# Design review: a minibinder against PhoE

The target was broad specificity phosphatase PhoE.

Target sequence: MPIRLSFICHARTEAQRLGRFAVDESVEPKGLLLAAELSARLKKPVRILCAPETRALQTAHALGGDIEIVPALGDYDVGDWQGQRLSDLQQSMPQVLANWINNPFSAPHGGESVQDLCLRVSAWLDEFREEGHFAVVTHPFVIRAAILHALAAGTASFNLIDVEPLSVVDLRFNERWRLRV

Starting binder sequence: MSDKPFAEKVYLILAAYIKYALAGGNAEEKSKKLAKELGVSERAYKQIKSLARFMLKQKEGVFAIKLKNKKNGKEELFLIEYAGNKIEIEKVN

Predicted starting complex, target first:
Amino acid sequence: MPIRLSFICHARTEAQRLGRFAVDESVEPKGLLLAAELSARLKKPVRILCAPETRALQTAHALGGDIEIVPALGDYDVGDWQGQRLSDLQQSMPQVLANWINNPFSAPHGGESVQDLCLRVSAWLDEFREEGHFAVVTHPFVIRAAILHALAAGTASFNLIDVEPLSVVDLRFNERWRLRV
Amino acid sequence: MSDKPFAEKVYLILAAYIKYALAGGNAEEKSKKLAKELGVSERAYKQIKSLARFMLKQKEGVFAIKLKNKKNGKEELFLIEYAGNKIEIEKVN
């Protein structure tokens, strides 16, 4: 049963430009035009599995297609760190931040650990069994988790993956998930 | 005489959905009937409905939607500004 998932990172937000954790926010309007250009890379009619957040839905509508909202693709829950700049956290609590970076089970912000995120994304991928080509519009952290799943990689690699706005990552399933570059 | 431009059809359907939803009426029934009268495909209507529901939840903002125009077979991109229950739409391509 062949499956192709084209994971698309939502269009750029202020959070990404400023180096802060996301809040409920919209994408930069220029990103909507860039998102529309990506539909040429997708099999028509476009089938979209979309994270529930505003920034993902804006991107999905700009792509054009049939949108299904998938809560399991929702952004990494960073709890009390929502909206905070990484530079500010580095200055105010450098040891807590270092532990978060190096320990995938930590959740100092009160949200999800990296391990929690990876488990829910892996569970979704392992249960997804609809044949065909889907666009998956989601978030950088979710795409990192999906890549680790396809590679059978440990969570120590989570912070080695950078995902840019509107980048596209293909995962293909034929008896197992594979990353295609 | 030509039909209404596709941008105007999209505007009318969005406006109808939002108007009836805000009035507590049956937004889907009214907007779907209008889409049929305007000759808009069921697929395009589903996408427009999805956007209208999203716009209502956001209450304001800038949105985009790519839709296939059944009349010419081409995909068209629309930018939509929504504020104060008013919709402004512009075809980008």

All structures and binding effects described here were predicted by computation, and none was measured.

## 1. L51V

L51V was predicted to bind more loosely than the starting design. In helix 3, the binder's Leu51 had rested against target His61 and hydrogen-bonded to it through the backbone. Valine kept the packing but lost the bond, and the backbone pairing of binder Ala64 with target Ala62 also disappeared.

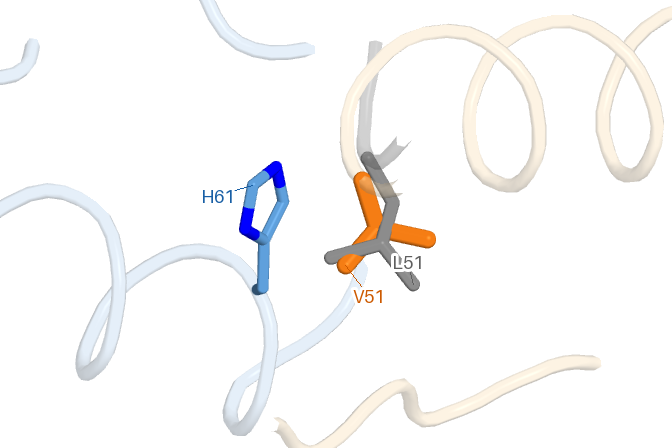
L51V beside target His61, with the old side chain in gray, the new one in orange and target residues in blue. Here and below, any dashes link polar atoms that lie close in one sampled model; the text counts only contacts that most of the models share.

## 2. Q58E and K66L

With Q58E and K66L, predicted binding improved, and this variant became the working design. In helix 3, Glu58 kept glutamine's hydrogen bond and packing with target Thr54. In strand 1, Leu66 gave up lysine's hydrogen bonds to target Ala36 and Ser39, but still lay against Ala36 and Leu63 and paired with the His61 backbone.

Binder Lys46 gained contact with target Asp66 as binder Arg43 lost its salt bridge there, and binder Ala64 lost its hold on target Ala62. Leucine may have suited its nonpolar neighbors better, but neither replacement was tested alone.

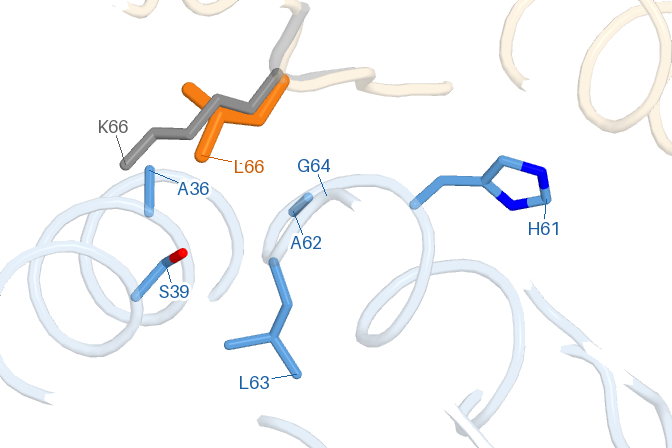
K66L among target Ala36, Ser39, His61 and Leu63.

## 3. E58D

Given E58D, the model expected greatly diminished binding. The binder adopted a different pose, in which Asp58 formed a salt bridge with target Lys30 instead of contacting Thr54. One carbon shorter than glutamate, aspartate perhaps could not reach the threonine from the earlier pose.

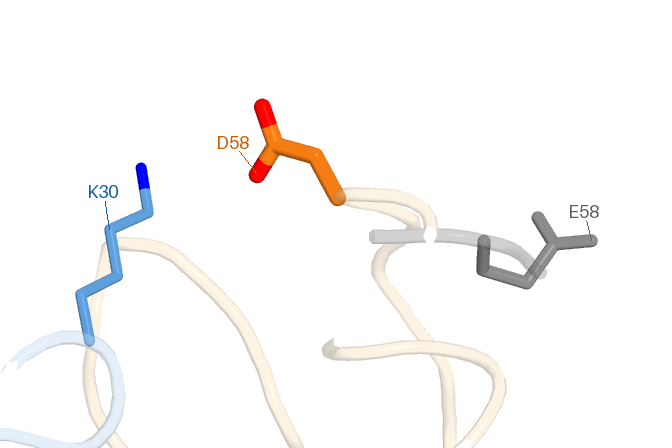
E58D near target Lys30, with the old binder laid onto the new pose.

## 4. L66A and E75L

The computed affinity of the L66A and E75L variant decreased sharply. Binder Ala66 kept the backbone bond to target His61 but no longer reached Ala36 or Leu63. In strand 2, Glu75 had lacked a stable partner, and leucine only grazed target Ser39 and Ala40. Lost packing at position 66 was a plausible cause, though the two effects could not be separated.

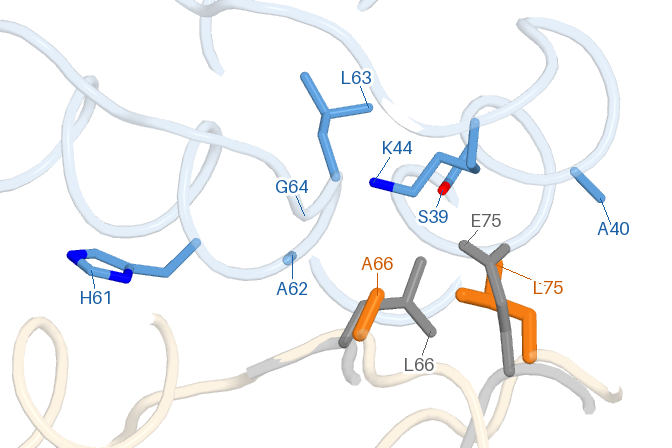
L66A and E75L near target Ser39, Ala40, His61 and Leu63.

## 5. S50N

Computed against the working design, S50N was negative for binding. Ser50 in helix 3 had hydrogen-bonded to target His61, whereas the larger asparagine only brushed His61 and Ile67. Binder Leu51 also lost its backbone bond to that histidine, and binder Lys46 its contact with target Asp66, suggesting a disturbance along the helix.

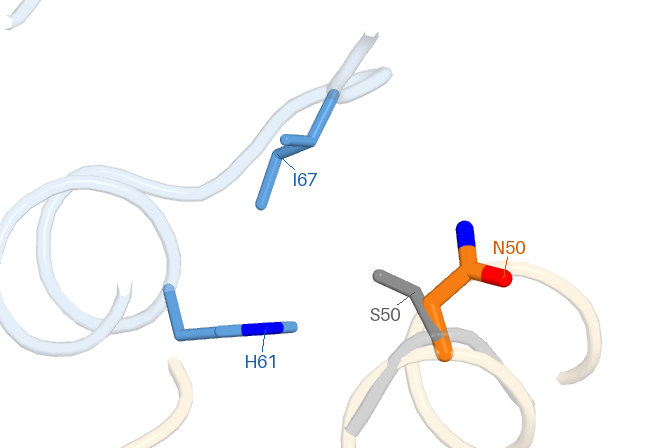
S50N beside target His61 and Ile67.

## 6. L51T

The prediction for L51T read as a large loss in affinity. Threonine retained none of leucine's hold on target His61, and the pose shifted. Binder Ser50 lost its bond to that histidine, and binder Phe54 left target Thr54. New strand contacts with target Leu33 and Glu37 did not compensate. Like valine, threonine is short and beta-branched, which may have suited this helical site poorly.

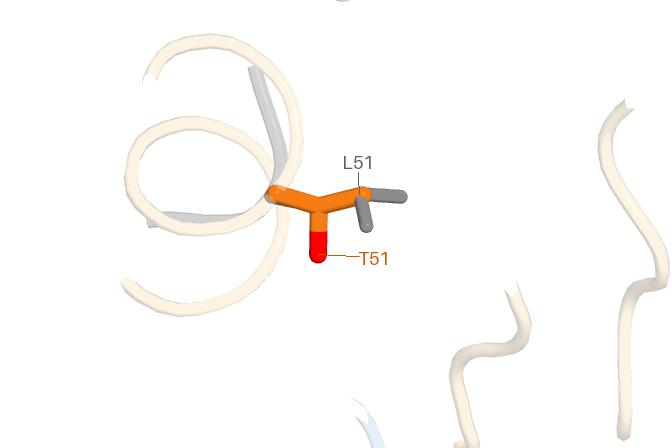
L51T, with the old binder laid onto the new pose and no target residue close enough to draw.

## 7. L77F

L77F was predicted to be about level with the working design, and was not carried forward. Leu77 in strand 2 had touched target Leu33 and Ala36, and phenylalanine reached Leu32 and Ala62 as well. Binder Glu75 also gained a salt bridge with target Lys44. The ring fitted, but the added contacts brought no clear benefit.

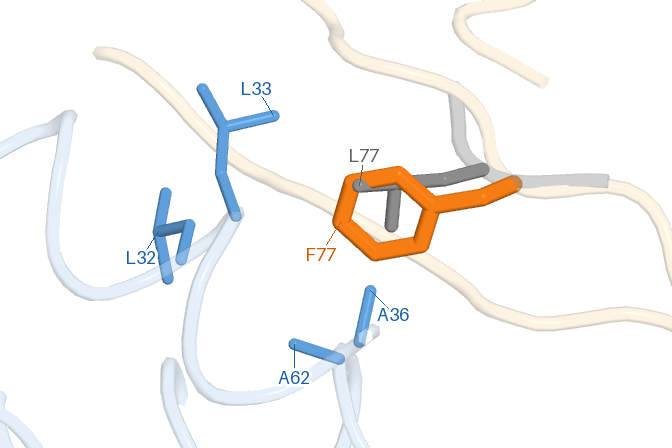
L77F against target Leu32, Leu33, Ala36 and Ala62.

## 8. Q47L and F54W

For Q47L with F54W, both in helix 3, modelled binding deteriorated severely. Binder Gln47 had only skimmed target His61, Gly64 and Gly65, while binder Phe54 had nestled among target Thr54, Leu57, Gln58 and His61. The variant could not be placed reliably, so its contacts were unknown. Tryptophan may have been too bulky, but Q47L could also have contributed.

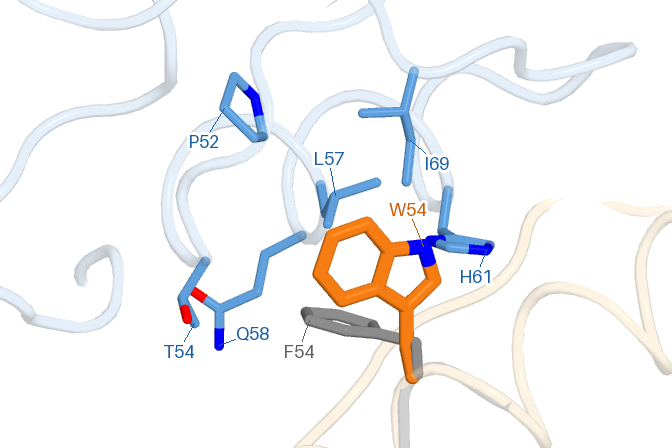
F54W laid onto the earlier design's pose, near target Thr54, Leu57, Gln58 and His61.

## 9. L66K and E75K

Given L66K and E75K, binding was expected to be diminished. Binder Lys66 hydrogen-bonded to the backbone of target Ala36 and stayed paired with His61, but lacked leucine's packing against Ala36 and Leu63. Binder position 75 made no lasting contact with either charge. This fitted a preference for leucine at 66, without excluding an effect of the charge reversal.

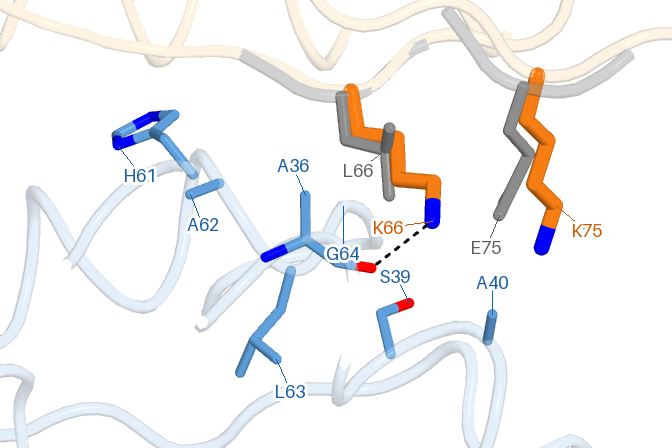
L66K and E75K near target Ala36, Ser39, His61 and Leu63.

## 10. A64W and I65Y

Predicted affinity fell steeply with A64W and I65Y. In strand 1, Ala64 had sat against target Leu32, and binder Ile65 had made only glancing contact with target His61. No trustworthy bound structure emerged for the variant. Two large aromatics may have crowded the strand away from the target, though neither could be blamed individually.

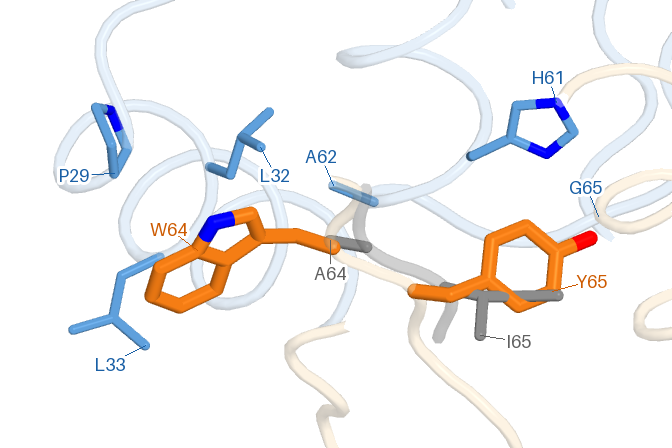
A64W and I65Y near target Leu32, Leu33, His61 and Ala62.

## 11. E58M and L66K

The computed outcome of E58M with L66K was strongly negative for binding. Binder Met58 still touched target Thr54, but without glutamate's hydrogen bond. Binder Lys66 bonded to the backbones of target Ala36 and His61 and leaned on Leu63. The loss exceeded that of step 9, which also contained L66K, hinting that the polar contact at 58 mattered.

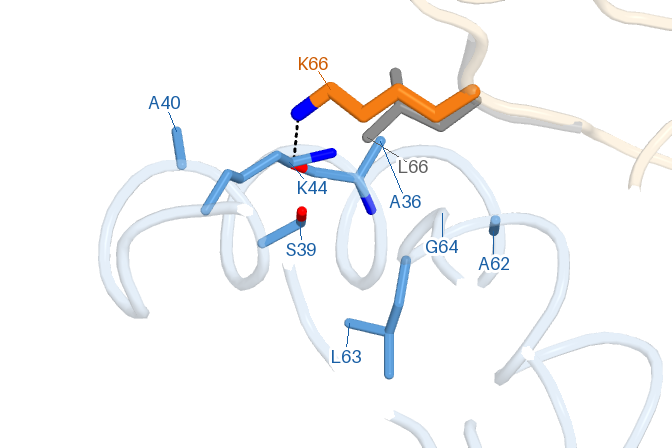
L66K near target Ala36, Ser39 and Leu63.

## 12. L66H

L66H amounted to a predicted loss in affinity. Histidine preserved leucine's contacts with target Ala36, Leu63 and His61, and added hydrogen bonds to the backbones of Ala62 and Leu63. Elsewhere, binder Lys46 left target Asp66 and binder Leu77 left target Leu33. The new bonds may not have repaid the cost of stripping water from a polar ring.

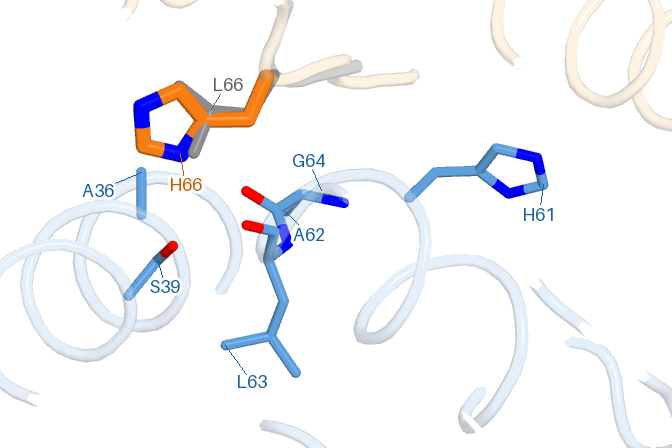
L66H among target Ala36, His61, Ala62 and Leu63.

## 13. A64T

A64T was modelled as binding far more loosely than the working design. Threonine in strand 1 touched target Leu32 just as alanine had, so the contacts did not explain the drop.

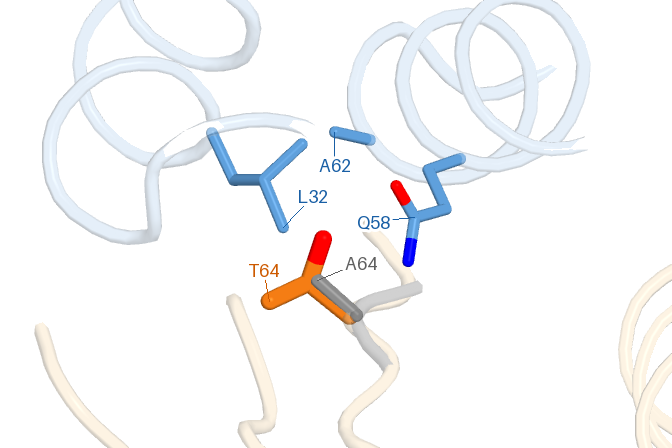
A64T near target Leu32, Gln58 and Ala62.

## 14. K46H and F54S

For the K46H and F54S variant, predicted binding deteriorated greatly. In helix 3, His46 lost lysine's contact with target Asp66. Binder Ser54 offered a hydrogen bond to target His61 in place of the ring's broad packing, and binder Ser50 and Leu51 lost their bonds to that histidine. Binder Arg43 regained its salt bridge, but binder Glu58 came near the like charge of target Asp24. Removing the ring seemed the likelier cause, although it was not isolated.

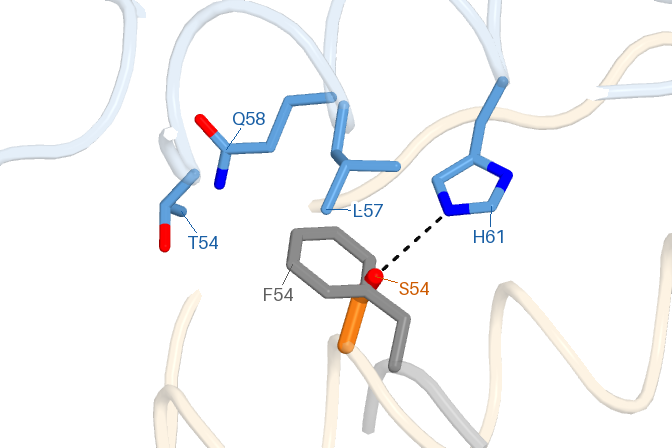
F54S facing target Thr54, Leu57, Gln58 and His61.

## 15. S50D

Given S50D, the model expected essentially unaltered binding, and serine was retained. Aspartate made only faint contact with target His61, and the hydrogen bonds from binder positions 50 and 51 vanished, as they had with asparagine. This time, however, binder Lys46 formed a salt bridge with target Asp66, which may have offset the loss.

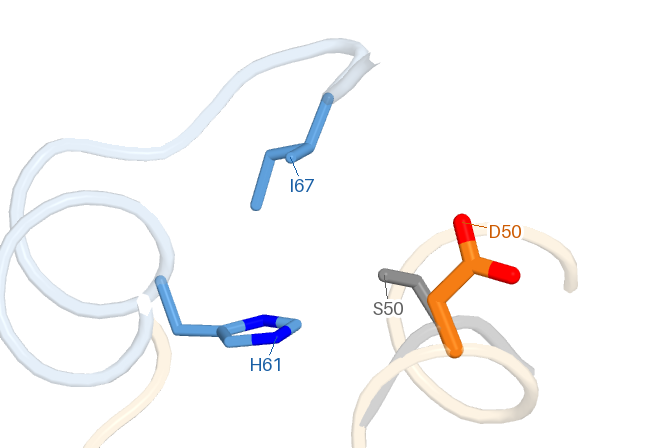
S50D beside target His61 and Ile67.

## 16. K57R

The predicted affinity of the K57R variant increased, and it became the working design. Lys57 in helix 3 had made no consistent contact, whereas arginine hydrogen-bonded to the backbone of target Pro52, in a loop. Its long side chain and guanidinium donors probably let it reach the carbonyl without disturbing other contacts.

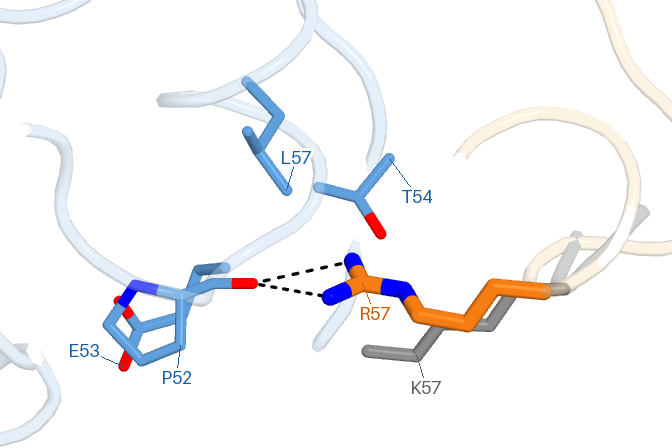
K57R near target Pro52, Glu53, Thr54 and Leu57.

## 17. A64T

Computed against the new working design, A64T was negative for binding and was not kept. Threonine again preserved alanine's contact with target Leu32. Binder Gln47 gained packing against target Gly65, but binder Val62 lost its backbone hydrogen bond to target Gln58. That loss had not appeared in step 13, so a shared cause, such as limited room at 64, remained an inference.

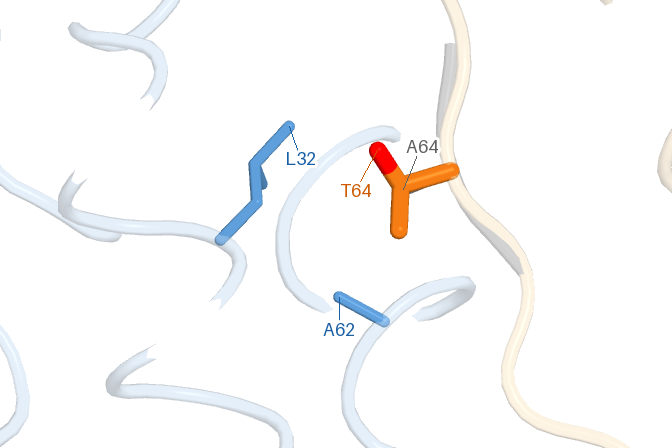
A64T beside target Leu32 and Ala62.

## The final design and what PhoE wants from a binder

The best design came from step 16 and carried K57R, Q58E and K66L. It was predicted to bind far better than the start, with a confidently modelled interface.

Final sequence: MSDKPFAEKVYLILAAYIKYALAGGNAEEKSKKLAKELGVSERAYKQIKSLARFMLREKEGVFAILLKNKKNGKEELFLIEYAGNKIEIEKVN

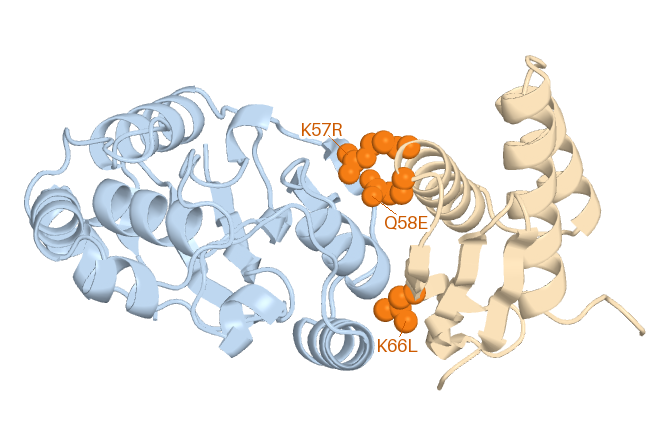
The final complex, with the target in pale blue, the binder in pale orange and the side chains of K57R, Q58E and K66L as orange spheres.

Along binder helix 3, the predictions favored Leu51 against target His61 and the Phe54 ring across target Thr54, Leu57, Gln58 and His61. They also favored arginine at 57 for the target's Pro52 backbone, and at 58 a polar side chain long enough to bond to target Thr54, such as glutamate. Position 50 accepted serine or aspartate, while binder Lys46 met target Asp66.

On the binder's strands, the predictions favored a small alanine at 64, leucine at 66 against target Ala36 and Leu63, and leucine or phenylalanine at 77 over target Leu33 and Ala36. Backbone bonds from binder Val62 and Leu66 tied strand 1 to target Gln58 and His61.

The single replacements to avoid, by these predictions, were beta-branched residues at 51, threonine at 64, asparagine at 50, aspartate at 58 and histidine at 66. Replacing Phe54 or putting aromatics at 64 and 65 also fared badly, though only in paired changes. Extra contacts alone did not ensure better predicted binding.